# Designing a minibinder against a B30.2/SPRY domain protein

The target was a B30.2/SPRY domain-containing protein from Streblomastix strix, possibly a single domain of it.

Target sequence: MLVGINSDNQYAYQEGLKIFHADKFGKSTVAFNPIISSGIVRFGGIFDQRSSFVSFMIGIADSSAIFGSDLDPYEGENEKKTVCYSQTGEISHIGGDIPGNSEIQENKTVSCEVNMSITPRTLTFFIDNQEQPLSVTNIPSSIRFWIFLFDKNSSFTISRFENTKQSSAKGIKGSRVFEWGTEWK

Starting minibinder, 69 residues: MTFEEAAKVAEEAILPSYIERFGSASAVLIFNPEKDRWDIFIFAGGKVFKYVLRKNENGRMLLRRVRLR

A model of the two together, with the target as the first chain:
Amino acid sequence: MLVGINSDNQYAYQEGLKIFHADKFGKSTVAFNPIISSGIVRFGGIFDQRSSFVSFMIGIADSSAIFGSDLDPYEGENEKKTVCYSQTGEISHIGGDIPGNSEIQENKTVSCEVNMSITPRTLTFFIDNQEQPLSVTNIPSSIRFWIFLFDKNSSFTISRFENTKQSSAKGIKGSRVFEWGTEWK
Amino acid sequence: MTFEEAAKVAEEAILPSYIERFGSASAVLIFNPEKDRWDIFIFAGGKVFKYVLRKNENGRMLLRRVRLR
Repeated sequence: MLVGINSDNQYAYQEGLKIFHADKFGKSTVAFNPIISSGIVRFGGIFDQRSSFVSFMIGIADSSAIFGSDLDPYEGENEKKTVCYSQTGEISHIGGDIPGNSEIQENKTVSCEVNMSITPRTLTFFIDNQEQPLSVTNIPSSIRFWIFLFDKNSSFTISRFENTKQSSAKGIKGSRVFEWGTEWK
Repeated sequence: MTFEEAAKVAEEAILPSYIERFGSASAVLIFNPEKDRWDIFIFAGGKVFKYVLRKNENGRMLLRRVRLR
């Protein structure tokens, strides 16, 4: 069962499979239990907005990461402990912003697959079931999934949380692989 | 996208938390015609924070913070 962790509930709260943002602007990262340390796990869902702008992200974090209220997920020490997939199609880690993934659309599922069963461990993104070209290797041995909301009355509905026997990551032409713990270029 | 639209985002969505956190804050909005976007610089607590704001092909405004080095 996915259970969201929110330090102060000021901006976001969970009800079942849906994360709701309050009727005010405020940055909120909701990380989930359980910690993932084995297997091949896919997490994903659909963002929905209610305001005039879009500002959301999805990603993974080292299990030691602590998310502050009204802060970006990568704030401070977290830039070394997170990989963020932004609504505009960039992935980021340690200040690096790499374009190339699809813009995350509100009517499509965005998902992350972590493969903890191989060495090095990997993170791959999907829009619906289309594998995205930017992926991450050597991810931590113990991670959490998370989502980020900012817009008042926005939401995220969890639609996937699966442990599978086989990875859906096949590799695609023109893909690029980035290493956790390094500055990306 | 107009200055008025971008200024509304800065005033309503961005500045309040910086004012609360640092006591005061100001914003400078600069249109980047090459990228067809607004660059929004927030000055607070002796620091500078940058956001970019643009419209996608469906007319939705996309707001993202950009780290300065």

At the site, binder strand 4 paired with the backbone of target V54 through L61's starting counterpart, M61, and through L63. Binder helix 1 lay against target F25 and F53. Around this hydrophobic centre, binder arginines formed salt bridges with the target's acidic residues, including D72, E75, E79, E90, D97 and E106.

All structures were predicted, and every statement about binding was inferred from them, not measured. Each trial changed the working design, meaning the best binder so far.

## Trial 1: N56S/R60N/R69F

In the starting binder, N56 hydrogen-bonded to target E103, while R60 and R69 formed salt bridges with target E106 and E183. Replacing all three put the design far behind in the prediction. No reliable binding pose emerged, perhaps because two charges complementing the acidic surface were gone.

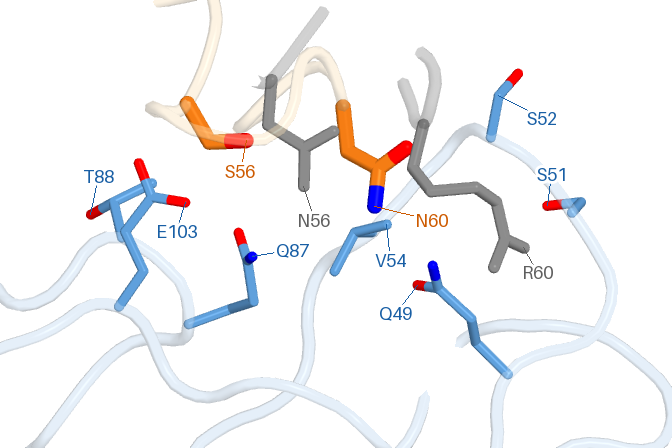
R60N and N56S near target Q49, V54 and E103, with old side chains gray, new ones orange and target residues blue. In every panel, a dashed line is a polar contact in that particular model; the text goes by what most predictions agree on, which may be fewer bonds.

## Trial 2: E12F/L62I/R67L

Binder E12 grazed target F25, L62 rested on target V54 and T88, and R67 lay against target Y74 while pairing with E79. The variant was far inferior by the score and could not be placed with confidence. Losing the R67 salt bridge was one plausible cause among the three changes.

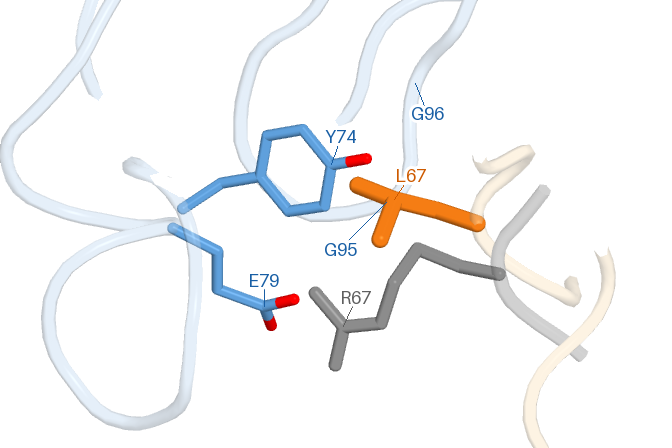
R67L beside target Y74 and E79.

## Trial 3: S17R/R54E/N56D/R67K

Binder S17 lightly touched target D70, and R54 brushed target T88 and E103. N56 bonded to that same glutamate, and R67 engaged target Y74 and E79. These changes were predicted to weaken binding greatly, leaving the pose uncertain. The two new acids on strand 3 may have repelled E103.

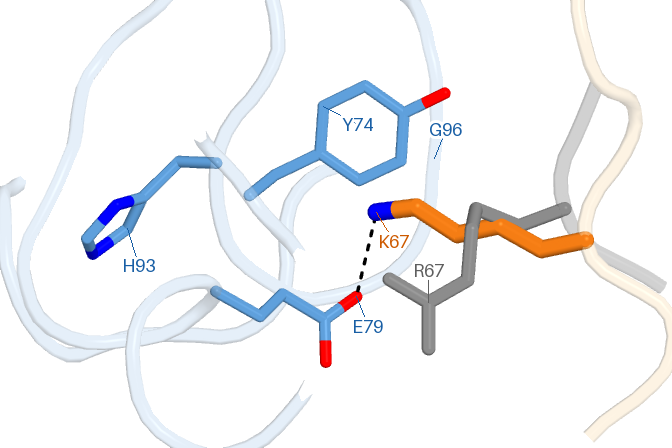
R67K near target Y74, E79 and H93.

## Trial 4: N56K/R60Q

Binder N56 hydrogen-bonded to target E103, and R60 contacted target Q49, S51, V54 and E106. The pair of changes came out far behind, with no dependable pose. Net charge was preserved, which suggested that the placement of the charge, or the shape of arginine, mattered.

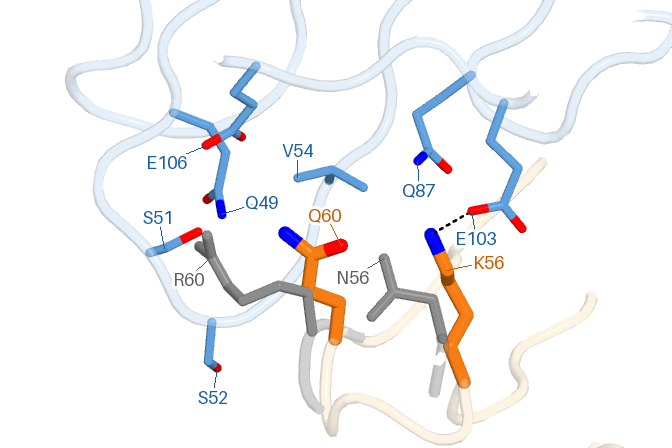
R60Q and N56K near target Q49, E103 and E106.

## Trial 5: R64K/L68R

On binder strand 4, R64 bridged target E90 and D97, whereas L68 in the tail had no lasting contact. The result was far superior by the score and became the working design.

K64 kept both salt bridges and also lay against target S86 and T88, while R68 found no steady partner. Binder R54 gained a salt bridge to target E103, and R67 gained hydrogen bonds to target H93 and D97. Lysine may have fitted this spot better, though neither change was tested alone.

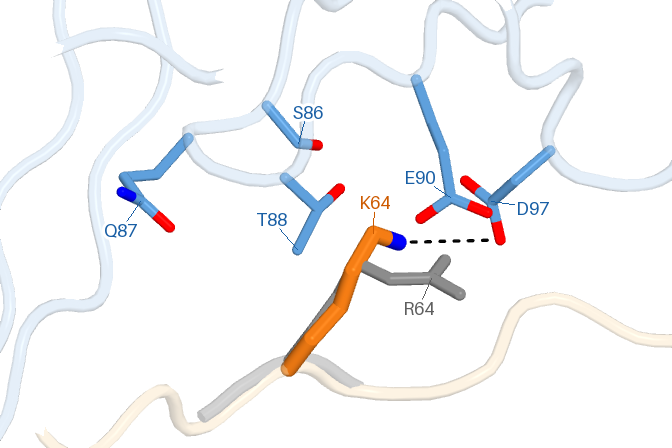
R64K among target S86, T88, E90 and D97.

## Trial 6: E20K/N56D/R60K/K64R

Binder E20 had no steady partner, and N56 now only skimmed target E103. R60 paired with target E106, and K64 with target E90 and D97. Predicted binding weakened sharply, and no trustworthy pose remained. Even swaps between lysine and arginine alter reach and hydrogen bonding, although an acid near E103 could also have hurt.

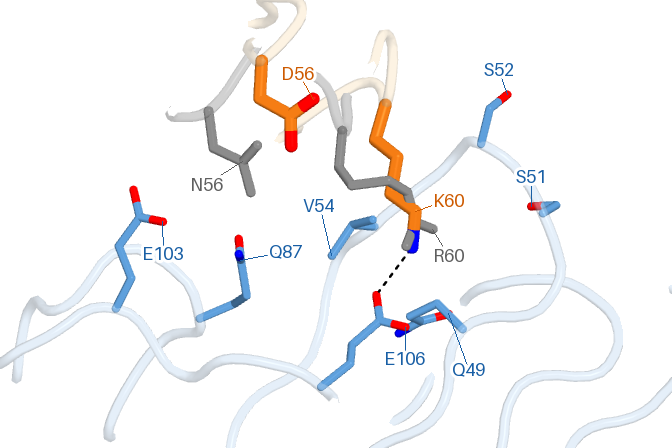
R60K and N56D near target Q49, E103 and E106.

## Trial 7: A10V/L29M/I30R

Binder A10 in helix 1, and L29 and I30 in strand 1, made no persistent target contact. The variant came out ahead in the prediction, and all three changes were carried forward. The new residues made no such contact either, so the interface did not explain the gain.

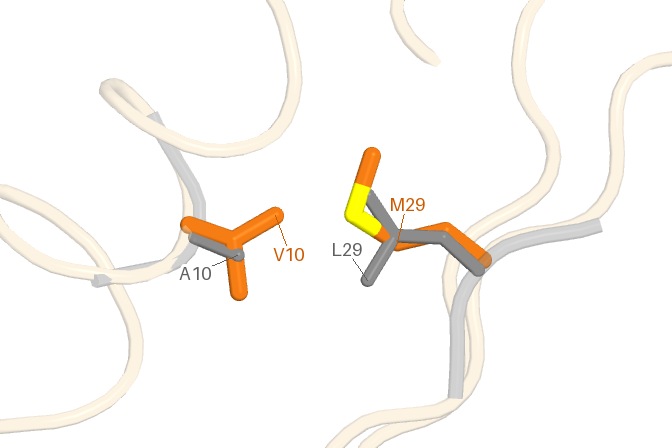
A10V and L29M, with no target residue close enough to draw.

## Trial 8: Y51R/L62Q

Binder Y51 on strand 3 hydrogen-bonded to target K27, and L62 leaned on target Q87 and T88. By the score, their replacement was far inferior. R51 reached target D72 but put a positive charge near K27. Q62 hydrogen-bonded to target Q87 and E103, while binder R54 and K64 lost their bridges to target E103 and D97. Repulsion and lost pairings probably outweighed the new bonds.

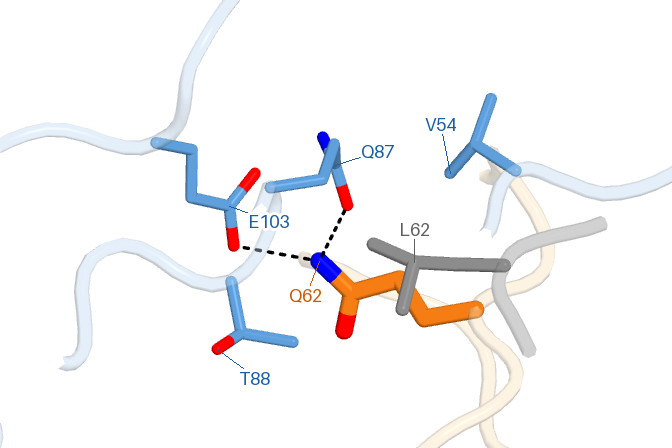
L62Q near target Q87, T88 and E103.

## Trial 9: R21Y/L63H/R65H/R69T

Binder R21 paired with target E75, R65 paired with both D72 and E75, and R69 grazed target G96. L63 sat against target F53 and F150. This set fell far behind in the prediction.

H63 kept the aromatic contacts and bonded to target D151, and H65 bonded to D72. However, the salt bridges from binder positions 21 and 65 vanished. Their loss, or a polar ring in the hydrophobic centre, could have been responsible.

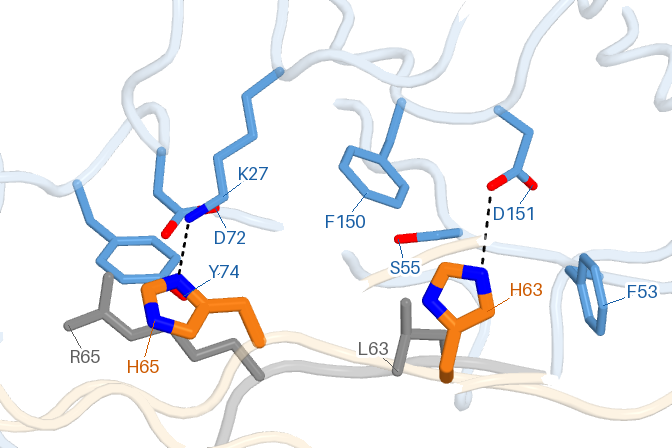
L63H and R65H near target F53, D72, Y74 and F150.

## Trial 10: E12Q/R65N

Binder E12 rested on target F25, while R65 lay on target Y74 and bridged D72 and E75. The changes were predicted to weaken binding substantially. Q12 only brushed F25, N65 made just a hydrogen bond to D72, and binder K64 lost its bridge to target E90. A short, neutral amide seemed a poor match for the acidic patch.

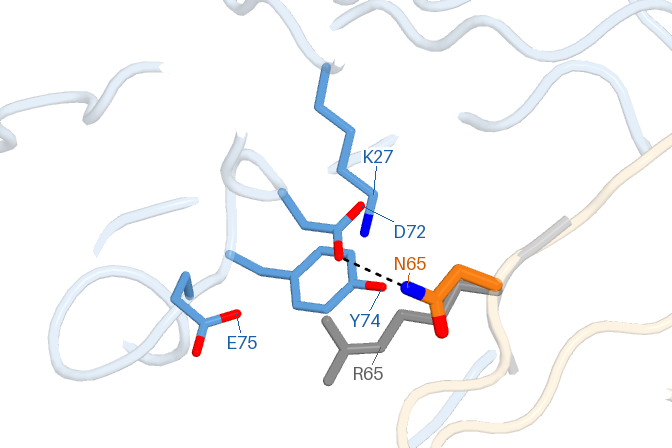
R65N among target K27, D72, Y74 and E75.

## Trial 11: E12W/N56K/R69T

Binder E12 contacted target F25, while N56 and R69 made only glancing contact with target E103 and G96. The design proved far inferior by the score. W12 hardly reached F25, and T69 settled on target G95. K56 gained a bridge to E103 as binder R54 lost its own, suggesting little net benefit. Binder L63 also lost its backbone bond to target V54, which may have loosened the strand pairing.

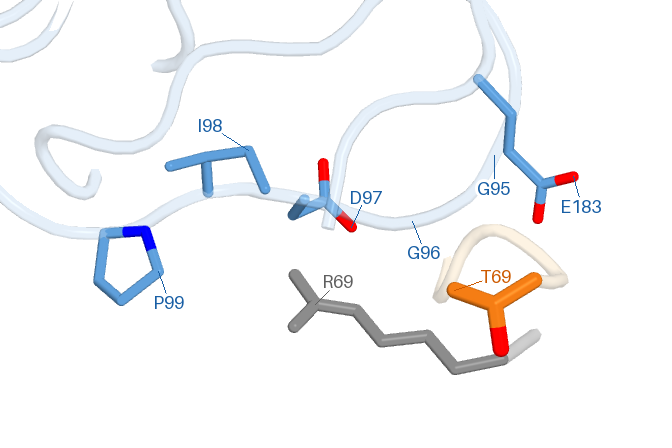
R69T near target G95, G96 and E183.

## Trial 12: V9T/E12G/S17Q/R65T

In binder helix 1, V9 lay on target F53, E12 lay on F25, and S17 skimmed D70. Binder R65 bridged target D72 and E75. The prediction put this variant far behind. T9 and G12 lost steady contact, although Q17 reached F25. T65 hydrogen-bonded to target D72 and Y74 without salt bridges. Both altered helix packing and the missing charge were plausible costs.

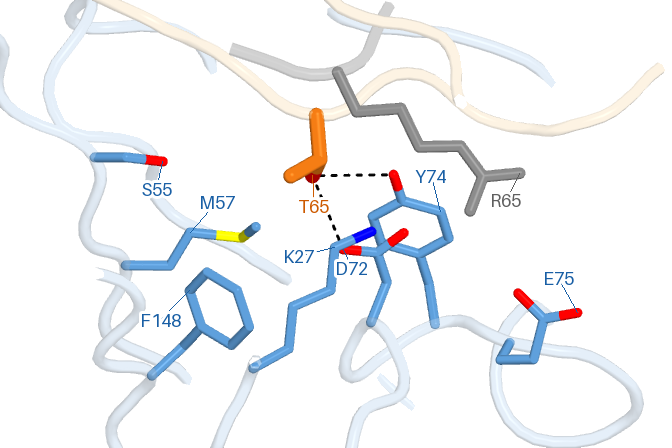
R65T near target D72, Y74 and E75.

## Trial 13: A13Y/K64R

Binder A13 nestled against target F25 and F53, and K64 contacted target S86, T88, E90 and D97. A large weakening of binding was predicted. Y13 touched the same rings, and R64 kept the salt bridges but no longer rested on S86 and T88. That lost packing, or tyrosine's bulk beneath the helix, may have spoiled the fit.

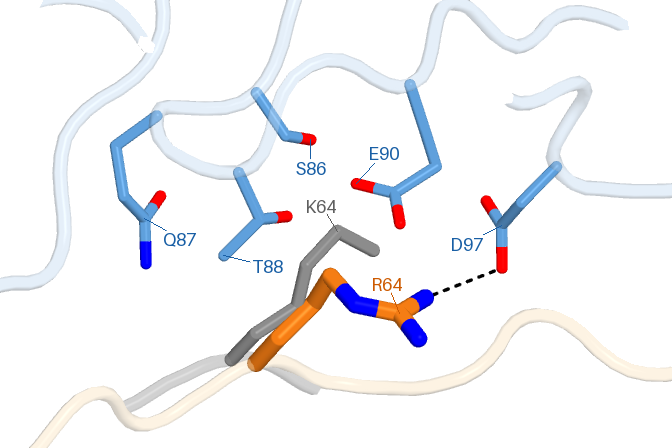
K64R among target S86, T88, E90 and D97.

## Trial 14: Y51F/L63H/K64R/R68P

Binder Y51 bonded to target K27, L63 contacted target F53 and F150, K64 bridged target E90 and D97, and R68 brushed target G95 and G96. The combination was far inferior by the score and gave no credible pose. Removing the tyrosine hydroxyl and making the centre more polar were possible causes that could not be separated from the rest.

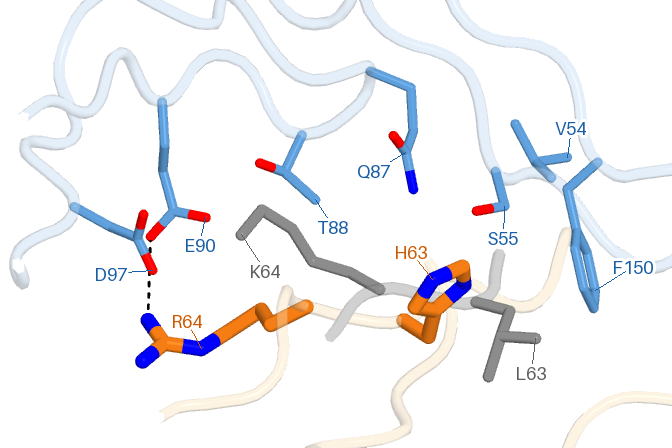
L63H and K64R near target V54, E90, D97 and F150.

## Trial 15: F49W/K64R/R68Y

Binder F49 on strand 3 had no stable contact, K64 paired with target E90 and D97, and R68 grazed target G95 and G96. This design came out behind in the prediction. Neither new aromatic residue engaged the target firmly. R64 kept its bridges and hydrogen-bonded to target T88, so its contacts did not explain the decline. The cost may have lain with binder R21 and R54, which lost their salt bridges.

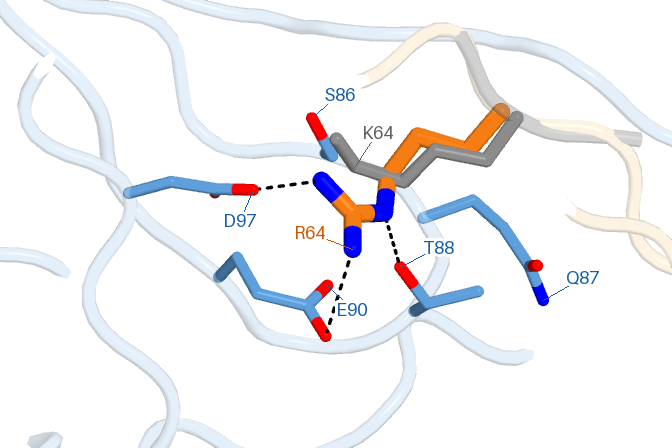
K64R beside target S86, T88, E90 and D97.

## Trial 16: A13Q/R60E/M61F/R67M

Binder A13 and M61 both touched target F53, and R60 paired with target E106. R67 had a broad network that included target Y74, E79, S92 and H93. Binding was predicted to weaken greatly, and the pose was unresolved. An acid facing E106 and a methionine unable to replace arginine's polar bonds were likely liabilities.

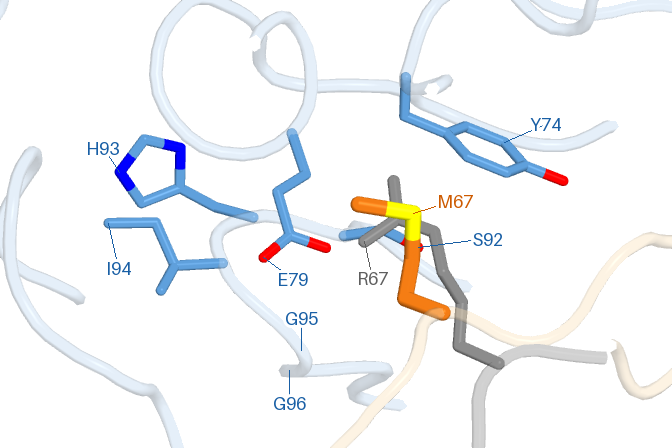
R67M near target Y74, E79, S92 and H93.

## Trial 17: V9I/N58D/M61L/L62M

Binder V9 and M61 lay against target F53, L62 rested on target Q87 and T88, and loop residue N58 had no regular partner. The variant was superior by the score and became the working design.

I9 and L61 stayed on F53, and M62 contacted target V54 and T88. D58 hydrogen-bonded to the backbone of target E106 despite their like charges, while binder N56 and E57 gained bonds to target Q87 and E103. Refined packing, a better-seated loop, or both may have helped.

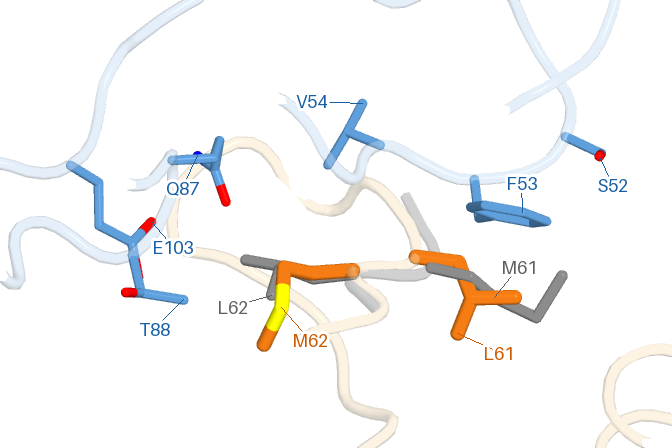
L62M and M61L near target F53, V54 and T88.

## Trial 18: E57L/L61A

Binder E57 touched target E103 and bonded to it through its own backbone. L61 lay on target F53 and paired with V54. The changes were predicted to weaken binding. A61 kept both contacts, but L57 disengaged, and binder N56 and D58 lost their hydrogen bonds to the target. Release of the loop, or alanine's smaller surface, could have explained the result.

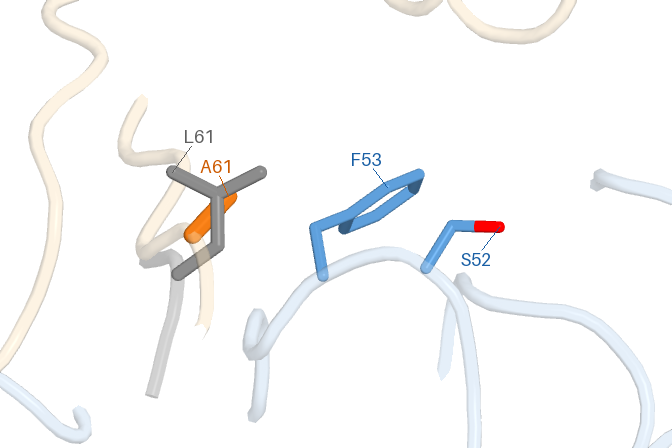
L61A beside target S52 and F53.

## The final design

The best design came from trial 17 and combined R64K/L68R, A10V/L29M/I30R and V9I/N58D/M61L/L62M. It came out far ahead of the start, with a confidently predicted interface.

Final sequence: MTFEEAAKIVEEAILPSYIERFGSASAVMRFNPEKDRWDIFIFAGGKVFKYVLRKNEDGRLMLKRVRRR

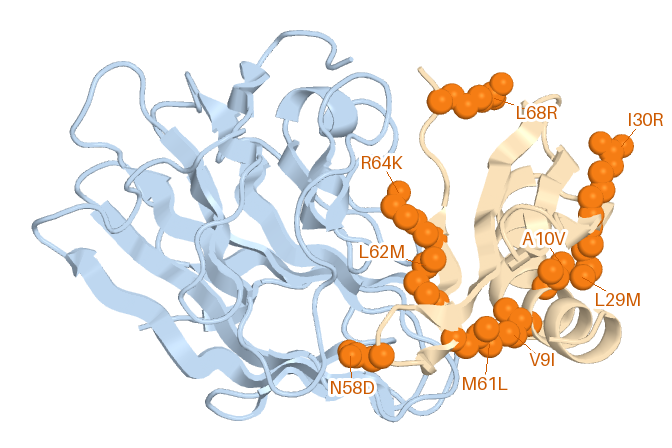
The final complex, with the target pale blue, the binder pale orange and side chains that differ from the start as orange spheres.

## What the target wanted from a binder

Because changes always came in groups, preferences at single positions remained inferences. The predictions favored a binder strand paired with target V54 and carrying hydrophobic side chains: L61 on target F53, M62 on V54 and T88, and L63 on F53 and F150. From the binder helix, aliphatic I9 and small A13 helped cover the aromatic patch.

Around that centre, they favored well-placed positive charges. Binder R60 faced target E106, R65 faced D72 and E75, and R67 faced E79, with support from binder R21 and R54. Lysine was preferred at binder position 64, facing target E90 and D97, since every variant restoring arginine fell behind. Hydrogen bonds from binder Y51 and residues 56 to 58 completed the edge.

The predictions argued against replacing binder R60, R65 or R67, putting polar side chains at 62 or 63, enlarging A13, and adding new contacts at the expense of existing salt bridges or backbone pairing.